Mutating a nanobody against a bacterial PadR-like transcriptional regulator

Target, the PadR-like regulator: MPDFIDCPCAGGTLDRLIQPAVPIVLAEGTIHGYPLAARVRERFSLGGQKPDMSGIYRFLKVMEERGLVASSWDLAHRGPARRRYAITPDGLRCLAQWVETLQRYRDGINDLLGAARIAVKKQAETAEAPRS

Starting nanobody (VHH): EVQLVESGGGLVQPGGSLTLSCAASGSVRRILISAWYRQAPGKKRELVAEIMSLSYLNYMDSVKGRFTISRDNAKNSVYLQMNSLRAEDTAVYYCAARIEDSSGNRRPHWGQGTLVTVSS

This is the structural model for those sequences.
């Protein structure tokens, strides 16, 4: 069972979608952490829940450790410390792989949907079976 | 103690070139990130160019293709090559960097600024 589909019958949060969503937003240009996280939450929420902000920041740290994202501090900012993020060439290659991965996820979900529809239909037909 | 000192500013005609230098002195173990900022009179300080983590380069839109930031780690120096200068580039230019000292402390540091004037 995929981790990002861990909920009862109502769907739930798809935490794994932040993994492609973050590099998608970064491919549009260098951006500060808060606008980045806000855009990810607004554009890529599935199942009716938005990814939490701390999860997005934790993922950014992982991406930087793996060389997929570069960061800097806004040294002139007078408020709380804030960072800028940019996607690296390795990060863009990782995003290209996510295109193929997302296609496989979509196909798998379609297969599950088809199988579920058949099973539901068969149960309804069995319950309606005539006496004989 | 770490200090940043800029040099290379001056008066130049439109279309001209200048190279700004920024030398870090003192107990510098390494420069983590570095940047050039500028401030024109009556305006707020703005980021011009930076070397981010992983040596990734970032430039403000108006200087892309004209300015090049670089770093020489052996000399603990950061440079800004400014070509095709325009009157709007007139400003005090500041070197800034996040530096790890010999004790492992990581702090931002600023230079005192060097004036660049682009005028006929």
């Amino acid at each position: 069972m995929p981790d990002f589909i861990d909920c009862p019958c109502a769907g739930g949060t798809l935490d794994r979608l932040i993994q492609p969503a973050v590099p998608i937003v970064l491919a549009e240009g260098t951006i500060h952490g808060y606008p980045l996280a806000a855009r990810v939450r607004e554009r890529f929420s599935l199942g009716g829940q938005k990814p939490d902000m701390s999860g997005i920041y934790r993922f950014l740290k992982v991406m930087e450790e793996r060389g997929l994202v570069a960061s800097s501090w806004d040294l002139a900012h007078r408020g709380p410390a804030r960072r800028r993020y940019a996607i690296t060439p390795d990060g863009l290659r990782c995003l290209a792989q996510w295109v193929e991965t997302l296609q496989r996820y979509r196909d798998g979900i379609n297969d599950l949907l088809g199988a579920a529809r058949i099973a539901v239909k068969k149960q309804a037909e069995t319950a309606e079976a005539p006496r004989s | 103690e770490v200090q940043l000192v800029e040099s290379g500013g001056g008066l130049v005609q439109p279309g001209g070139s200048l190279t700004l230098s920024c030398a870090a002195s003192g107990s510098v173990r390494r420069i983590l990130i570095s940047a050039w900022y500028r401030q024109a009179p009556g305006k707020k300080r703005e980021l011009v160019a930076e070397i981010m983590s992983l040596s990734y380069l970032n430039y403000m839109d108006s200087v892309k293709g004209r300015f090049t930031i670089s770093r020489d780690n052996a000399k603990n120096s950061v440079y800004l090559q400014m070509n095709s200068l325009r009157a709007e580039d007139t400003a005090v230019y500041y070197c800034a960097a996040r530096i790890e000292d010999s004790s492992g402390n990581r702090r931002p540091h600023w230079g005192q600024g060097t004036l660049v004037t682009v005028s006929s």

The site centers on the target strands Val69 to Trp73 and Arg84 to Ile87, flanked by helix residue Glu64 and a loop carrying Leu75 and Ala76. The nanobody's CDR2 lies against the strands, while CDR1, CDR3 and framework residues meet target Trp73, Leu75 and Ala76. Numbering runs sequentially along each chain, not by an antibody scheme.

Nothing here is measured in a lab: the structures are predicted, and each outcome reflects how the model scores the interface. Each variant is made from, and compared with, the best design so far, called the parent. Mutations are always in the nanobody.

1. Y56W enlarges a CDR2 tyrosine that rests on target Ala70 and Ala86. The variant is predicted to bind far more weakly. The model cannot place it with confidence, so there are no new contacts to read. The double ring may be too bulky for this patch.

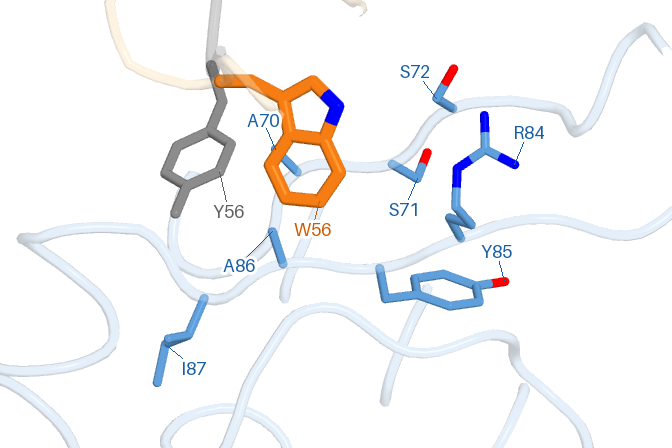
Y56W overlaid on the parent's pose, with the old side chain gray, the new one orange and target residues, including Ala70 and Ala86, blue. Here and below, any dashes link polar atoms that lie close in one sampled model; the discussion ignores those that don't recur across predictions.

2. N58Q lengthens a CDR2 asparagine that only grazes target Thr30 and Arg84. The result is a large predicted loss. No reliable binding mode emerges, and such faint original contacts do not explain why one extra methylene costs so much.

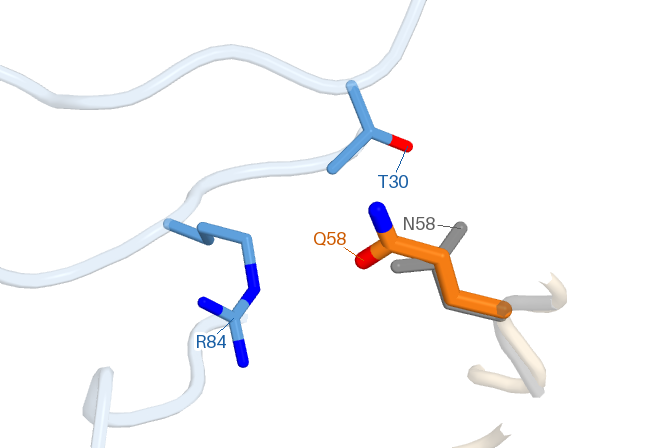
N58Q overlaid on the parent's pose, beside target Thr30 and Arg84.

3. P108W puts tryptophan in place of a CDR3 proline that brushes target Leu75. By the score, the variant is far inferior. Its placement is uncertain; perhaps proline helps shape the loop, or the indole finds no room.

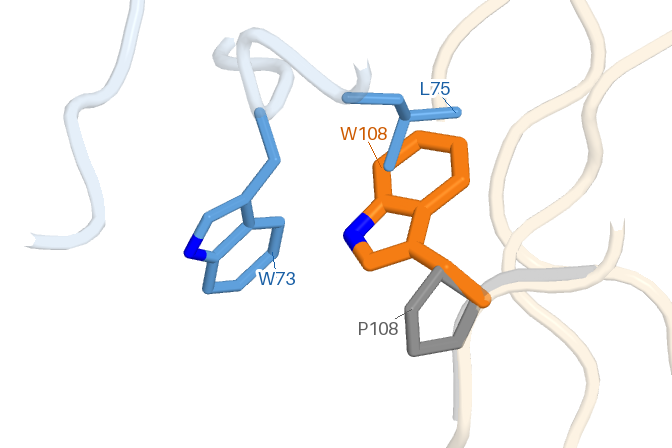
P108W overlaid on the parent's pose, with target Trp73 and Leu75.

4. L54E gives a negative charge to a CDR2 position whose leucine lies against target Gly67 and Ala70. Predicted affinity is much lower, and the model settles on no convincing complex. A carboxylate probably suits this nonpolar contact poorly, and nearby target Glu64 may repel it.

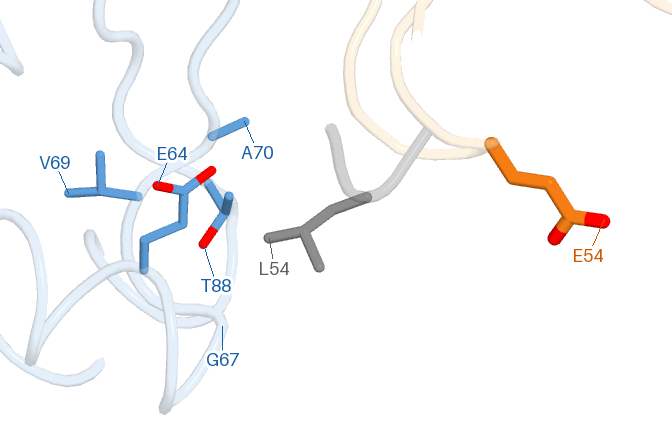
L54E overlaid on the parent's pose, near target Glu64, Gly67 and Ala70.

5. R98K exchanges one long cation for another in CDR3, where Arg98 leans on target Trp73. Predicted affinity is essentially unchanged. Lysine touches the same ring, which suggests that the guanidinium group is dispensable. The starting design remains the parent.

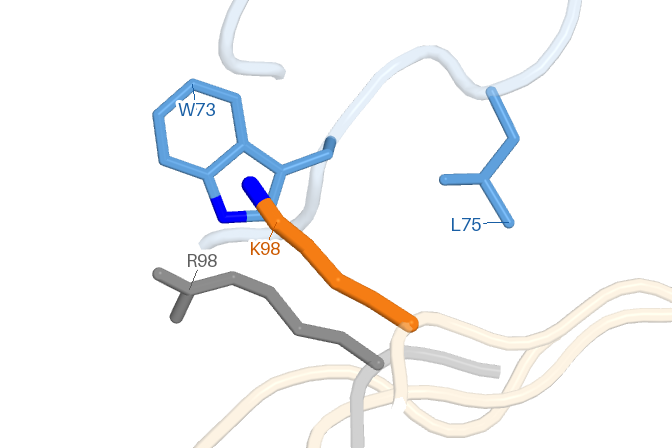
R98K with target Trp73 and Leu75.

6. R98G removes that same side chain from target Trp73. This variant is predicted to bind more weakly. It has no dependable pose, but the comparison with lysine suggests that the position needs a side chain able to reach the ring. Glycine may also loosen CDR3.

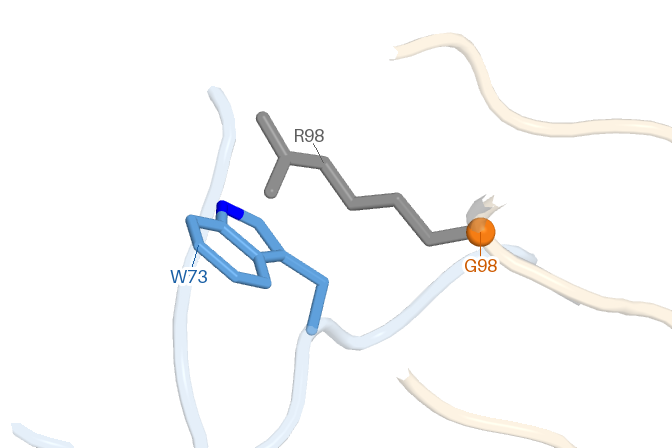
R98G overlaid on the parent's pose, with target Trp73.

7. R106K changes a CDR3 arginine that makes no lasting contact with the target in the parent. The two designs are about level by the score. Lysine makes no steady contact either and keeps the charge, so the interface presumably sees little difference.

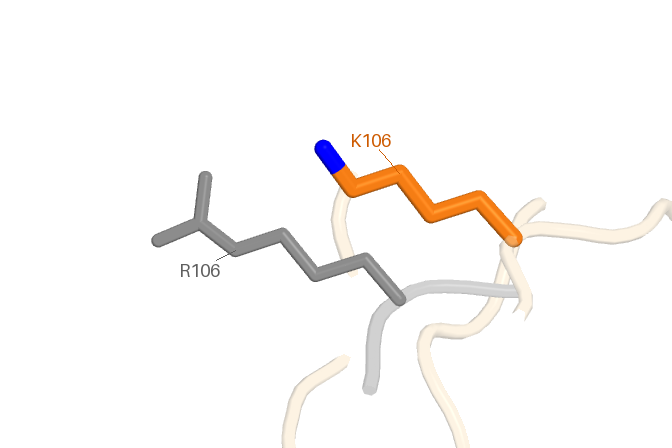
R106K, with no target residue near enough to be drawn.

8. S53I replaces a CDR2 serine whose hydroxyl hydrogen-bonds to target Glu64 and to the backbone of target Ser71, while its own backbone also pairs with Ser71. A large predicted loss follows, with no trustworthy pose. Isoleucine lacks the hydroxyl, and its branched side chain may also obstruct the backbone pairing.

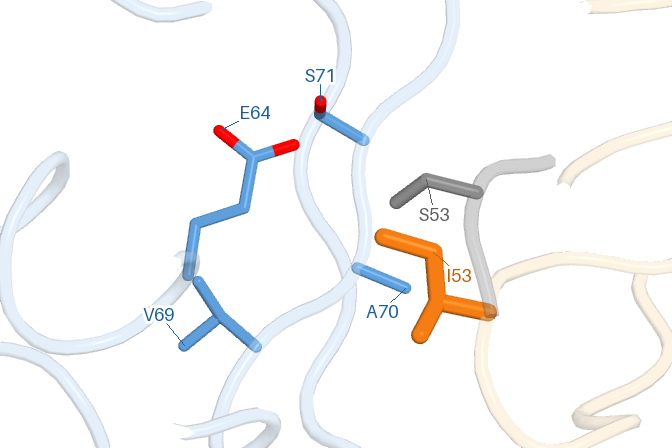
S53I with target Glu64, Val69, Ala70 and Ser71.

9. R98M swaps the arginine lying on target Trp73 for a long, uncharged side chain. The variant is predicted to bind more tightly and becomes the parent. Met98 keeps the Trp73 contact, and nanobody Ala96 now meets target Leu75. Taken with lysine and glycine, this suggests that reach matters here, and that a nonpolar tip suits the hydrophobic surroundings better than a charged one.

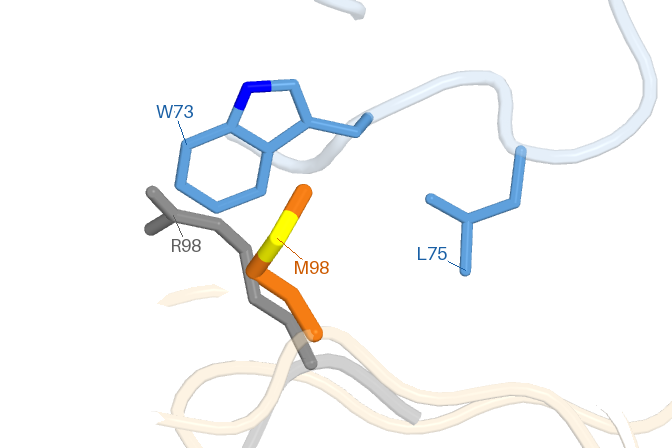
R98M with target Trp73 and Leu75.

10. I33Q introduces an amide in CDR1, where the parent's isoleucine sits against target Trp73 and Leu75. Predicted affinity is higher, and the mutation is carried forward with R98M. Gln33 keeps both contacts, reaches target Ser72 and hydrogen-bonds to the backbone of Trp73. Elsewhere, nanobody Met52 picks up target Arg84, while nanobody Ala96 eases away from target Leu75. The likely benefit is a new hydrogen bond from a side chain that still packs.

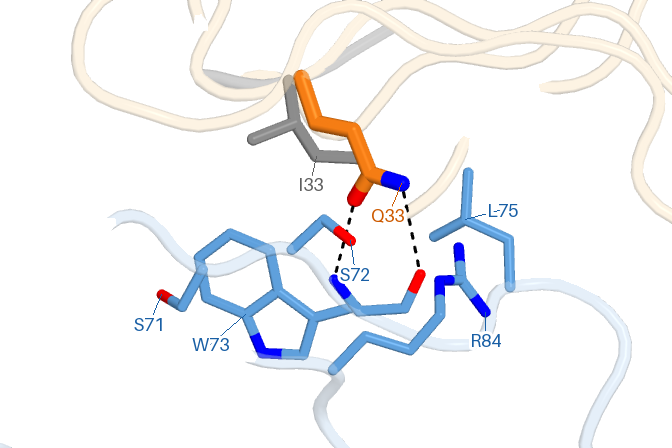
I33Q with target Ser72, Trp73 and Leu75.

11. A96R places a long cation at a CDR3 alanine that now only skims target Leu75. The variant is predicted to bind much more weakly. The model finds no well-defined complex, possibly because arginine crowds the spot where several nanobody side chains gather around Leu75.

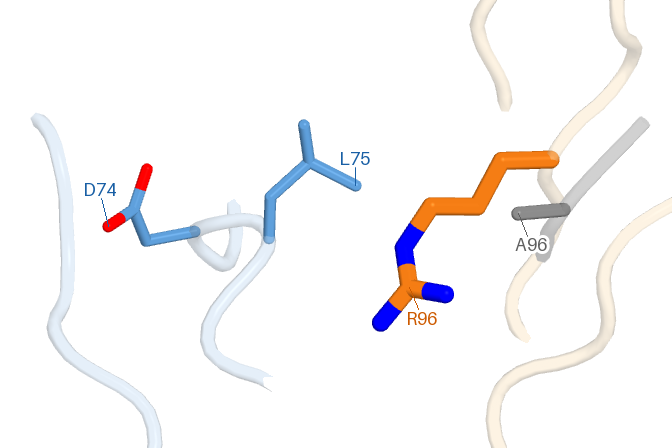
A96R with target Asp74 and Leu75.

12. S53Y puts a hydroxyl-bearing ring in place of the serine bonded to target Glu64 and Ser71. It is far inferior by the score. Tyr53 keeps the backbone pairing with Ser71 and touches Glu64, but both side-chain hydrogen bonds disappear. Nanobody Met52 loses target Arg84 and Ala86, and nanobody Leu54 shifts from target Gly67 to Glu64. The ring appears to push CDR2 out of its seat.

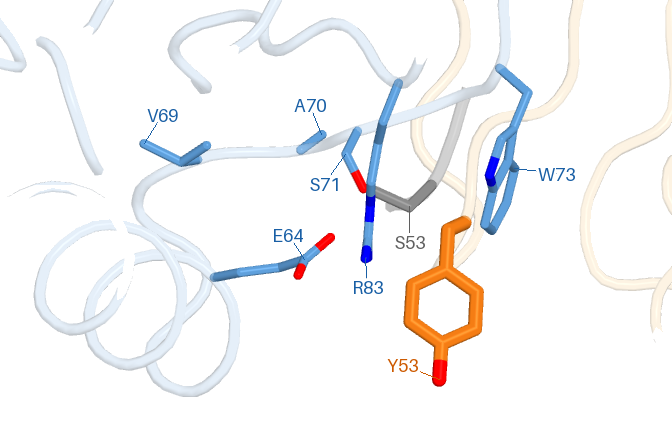
S53Y with target Glu64, Ser71 and their neighbors.

13. L32Y substitutes an aromatic ring for a CDR1 leucine that touches target Trp73 in the parent. There is no clear predicted gain or loss, so Leu32 stays. Tyrosine contacts the same residue, and either side chain seems to serve.

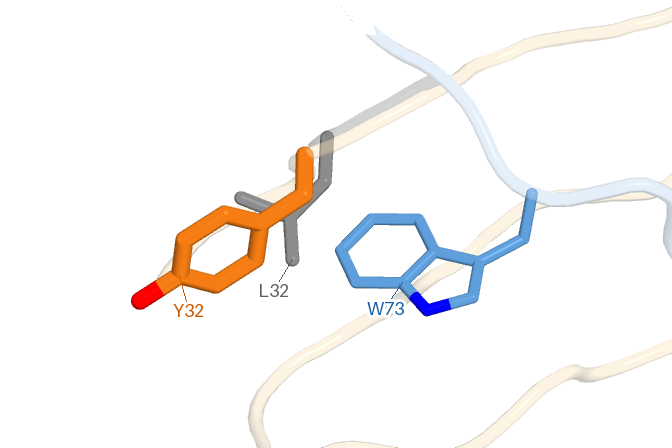
L32Y with target Trp73.

14. S53D brings a short acidic side chain to the position that hydrogen-bonds with target Glu64 and Ser71. Predicted affinity is far lower. Asp53 holds no stable contact, and nanobody Met52 loses target Ala70, Arg84 and Ala86 while gaining Trp73. Repulsion from Glu64 is plausible. Since nonpolar, aromatic and acidic replacements all fare poorly, the position probably needs a small hydrogen-bond donor.

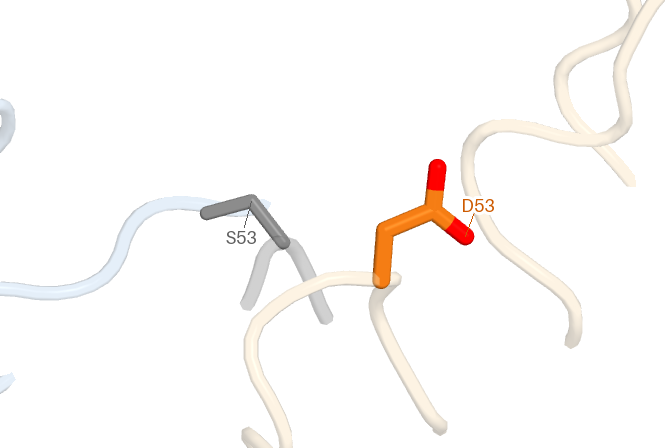
S53D, with the parent overlaid on the variant's pose and no target residue near enough to be drawn.

15. Q33D shortens and charges the glutamine that touches target Ser72, Trp73 and Leu75 and bonds to the Trp73 backbone. The outcome is a predicted loss. Asp33 keeps the hydrogen bond and the Ser72 contact but no longer packs against Trp73 or Leu75, and nanobody Leu32 also leaves Trp73. Nanobody Tyr56 and Ala96 gain contacts with target Pro89 and Leu75, respectively, and nanobody Asn58 hydrogen-bonds to target Thr30. These apparently do not compensate, which suggests that glutamine's value lies in packing and bonding together.

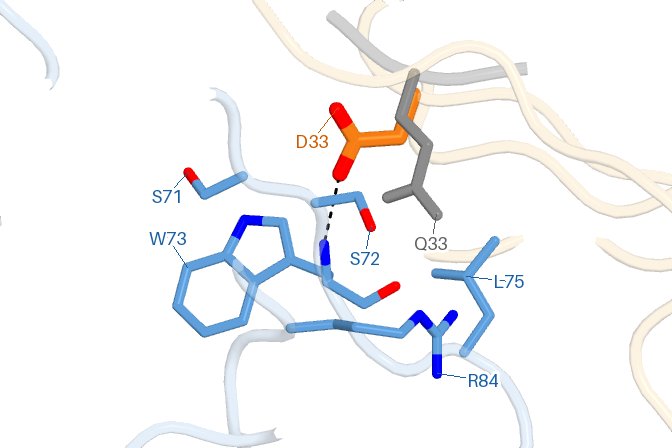
Q33D with target Ser72, Trp73 and Leu75.

16. Y56L trades the ring resting on target Ala70 and Ala86 for a smaller aliphatic group. The variant is predicted to bind about as tightly as the parent, which is kept. Leu56 covers both alanines and also touches target Thr88. Set beside Y56W, this suggests that moderate hydrophobic bulk matters more than aromaticity.

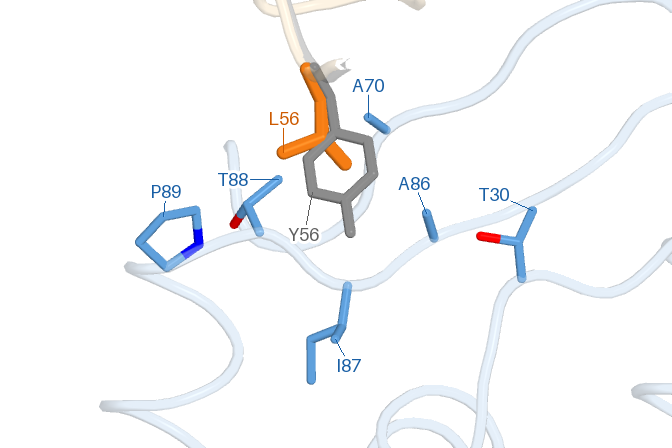
Y56L with target Ala70, Ala86 and Thr88.

The best design overall is I33Q/R98M: EVQLVESGGGLVQPGGSLTLSCAASGSVRRILQSAWYRQAPGKKRELVAEIMSLSYLNYMDSVKGRFTISRDNAKNSVYLQMNSLRAEDTAVYYCAAMIEDSSGNRRPHWGQGTLVTVSS

It is far superior to the starting nanobody by the score, although its interface is predicted with only moderate confidence.

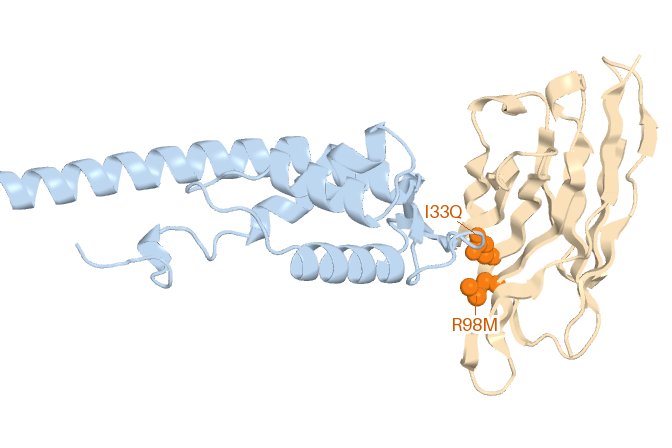
The whole final complex, with the target pale blue, the nanobody pale orange and the I33Q/R98M side chains as orange spheres.

Along the target's strands, the predictions favor a closely fitted CDR2. Nanobody position 53 does best as serine, bonding to target Glu64 and Ser71. Position 54 prefers leucine to an acid, and position 56 accepts tyrosine or leucine. Nanobody Met52 spans both strands, and nanobody Glu50 forms a hydrogen bond with target Ser72 and a salt bridge with Arg84, though no variant tests either position.

Around target Trp73 and Leu75, the predictions favor long, uncharged side chains: methionine at nanobody position 98, which touches both in the final model, and glutamine at 33, which adds a hydrogen bond to the target backbone. Nanobody Leu32 and Arg106 also lie against Trp73, while the untested framework residues Tyr37 and Trp110 cover target Leu75 and Ala76. The changes to avoid in the nanobody, by these predictions, are added bulk at 53, 56, 58, 96 and 108, acidic residues at 33, 53 and 54, and loss of the side chain at 98.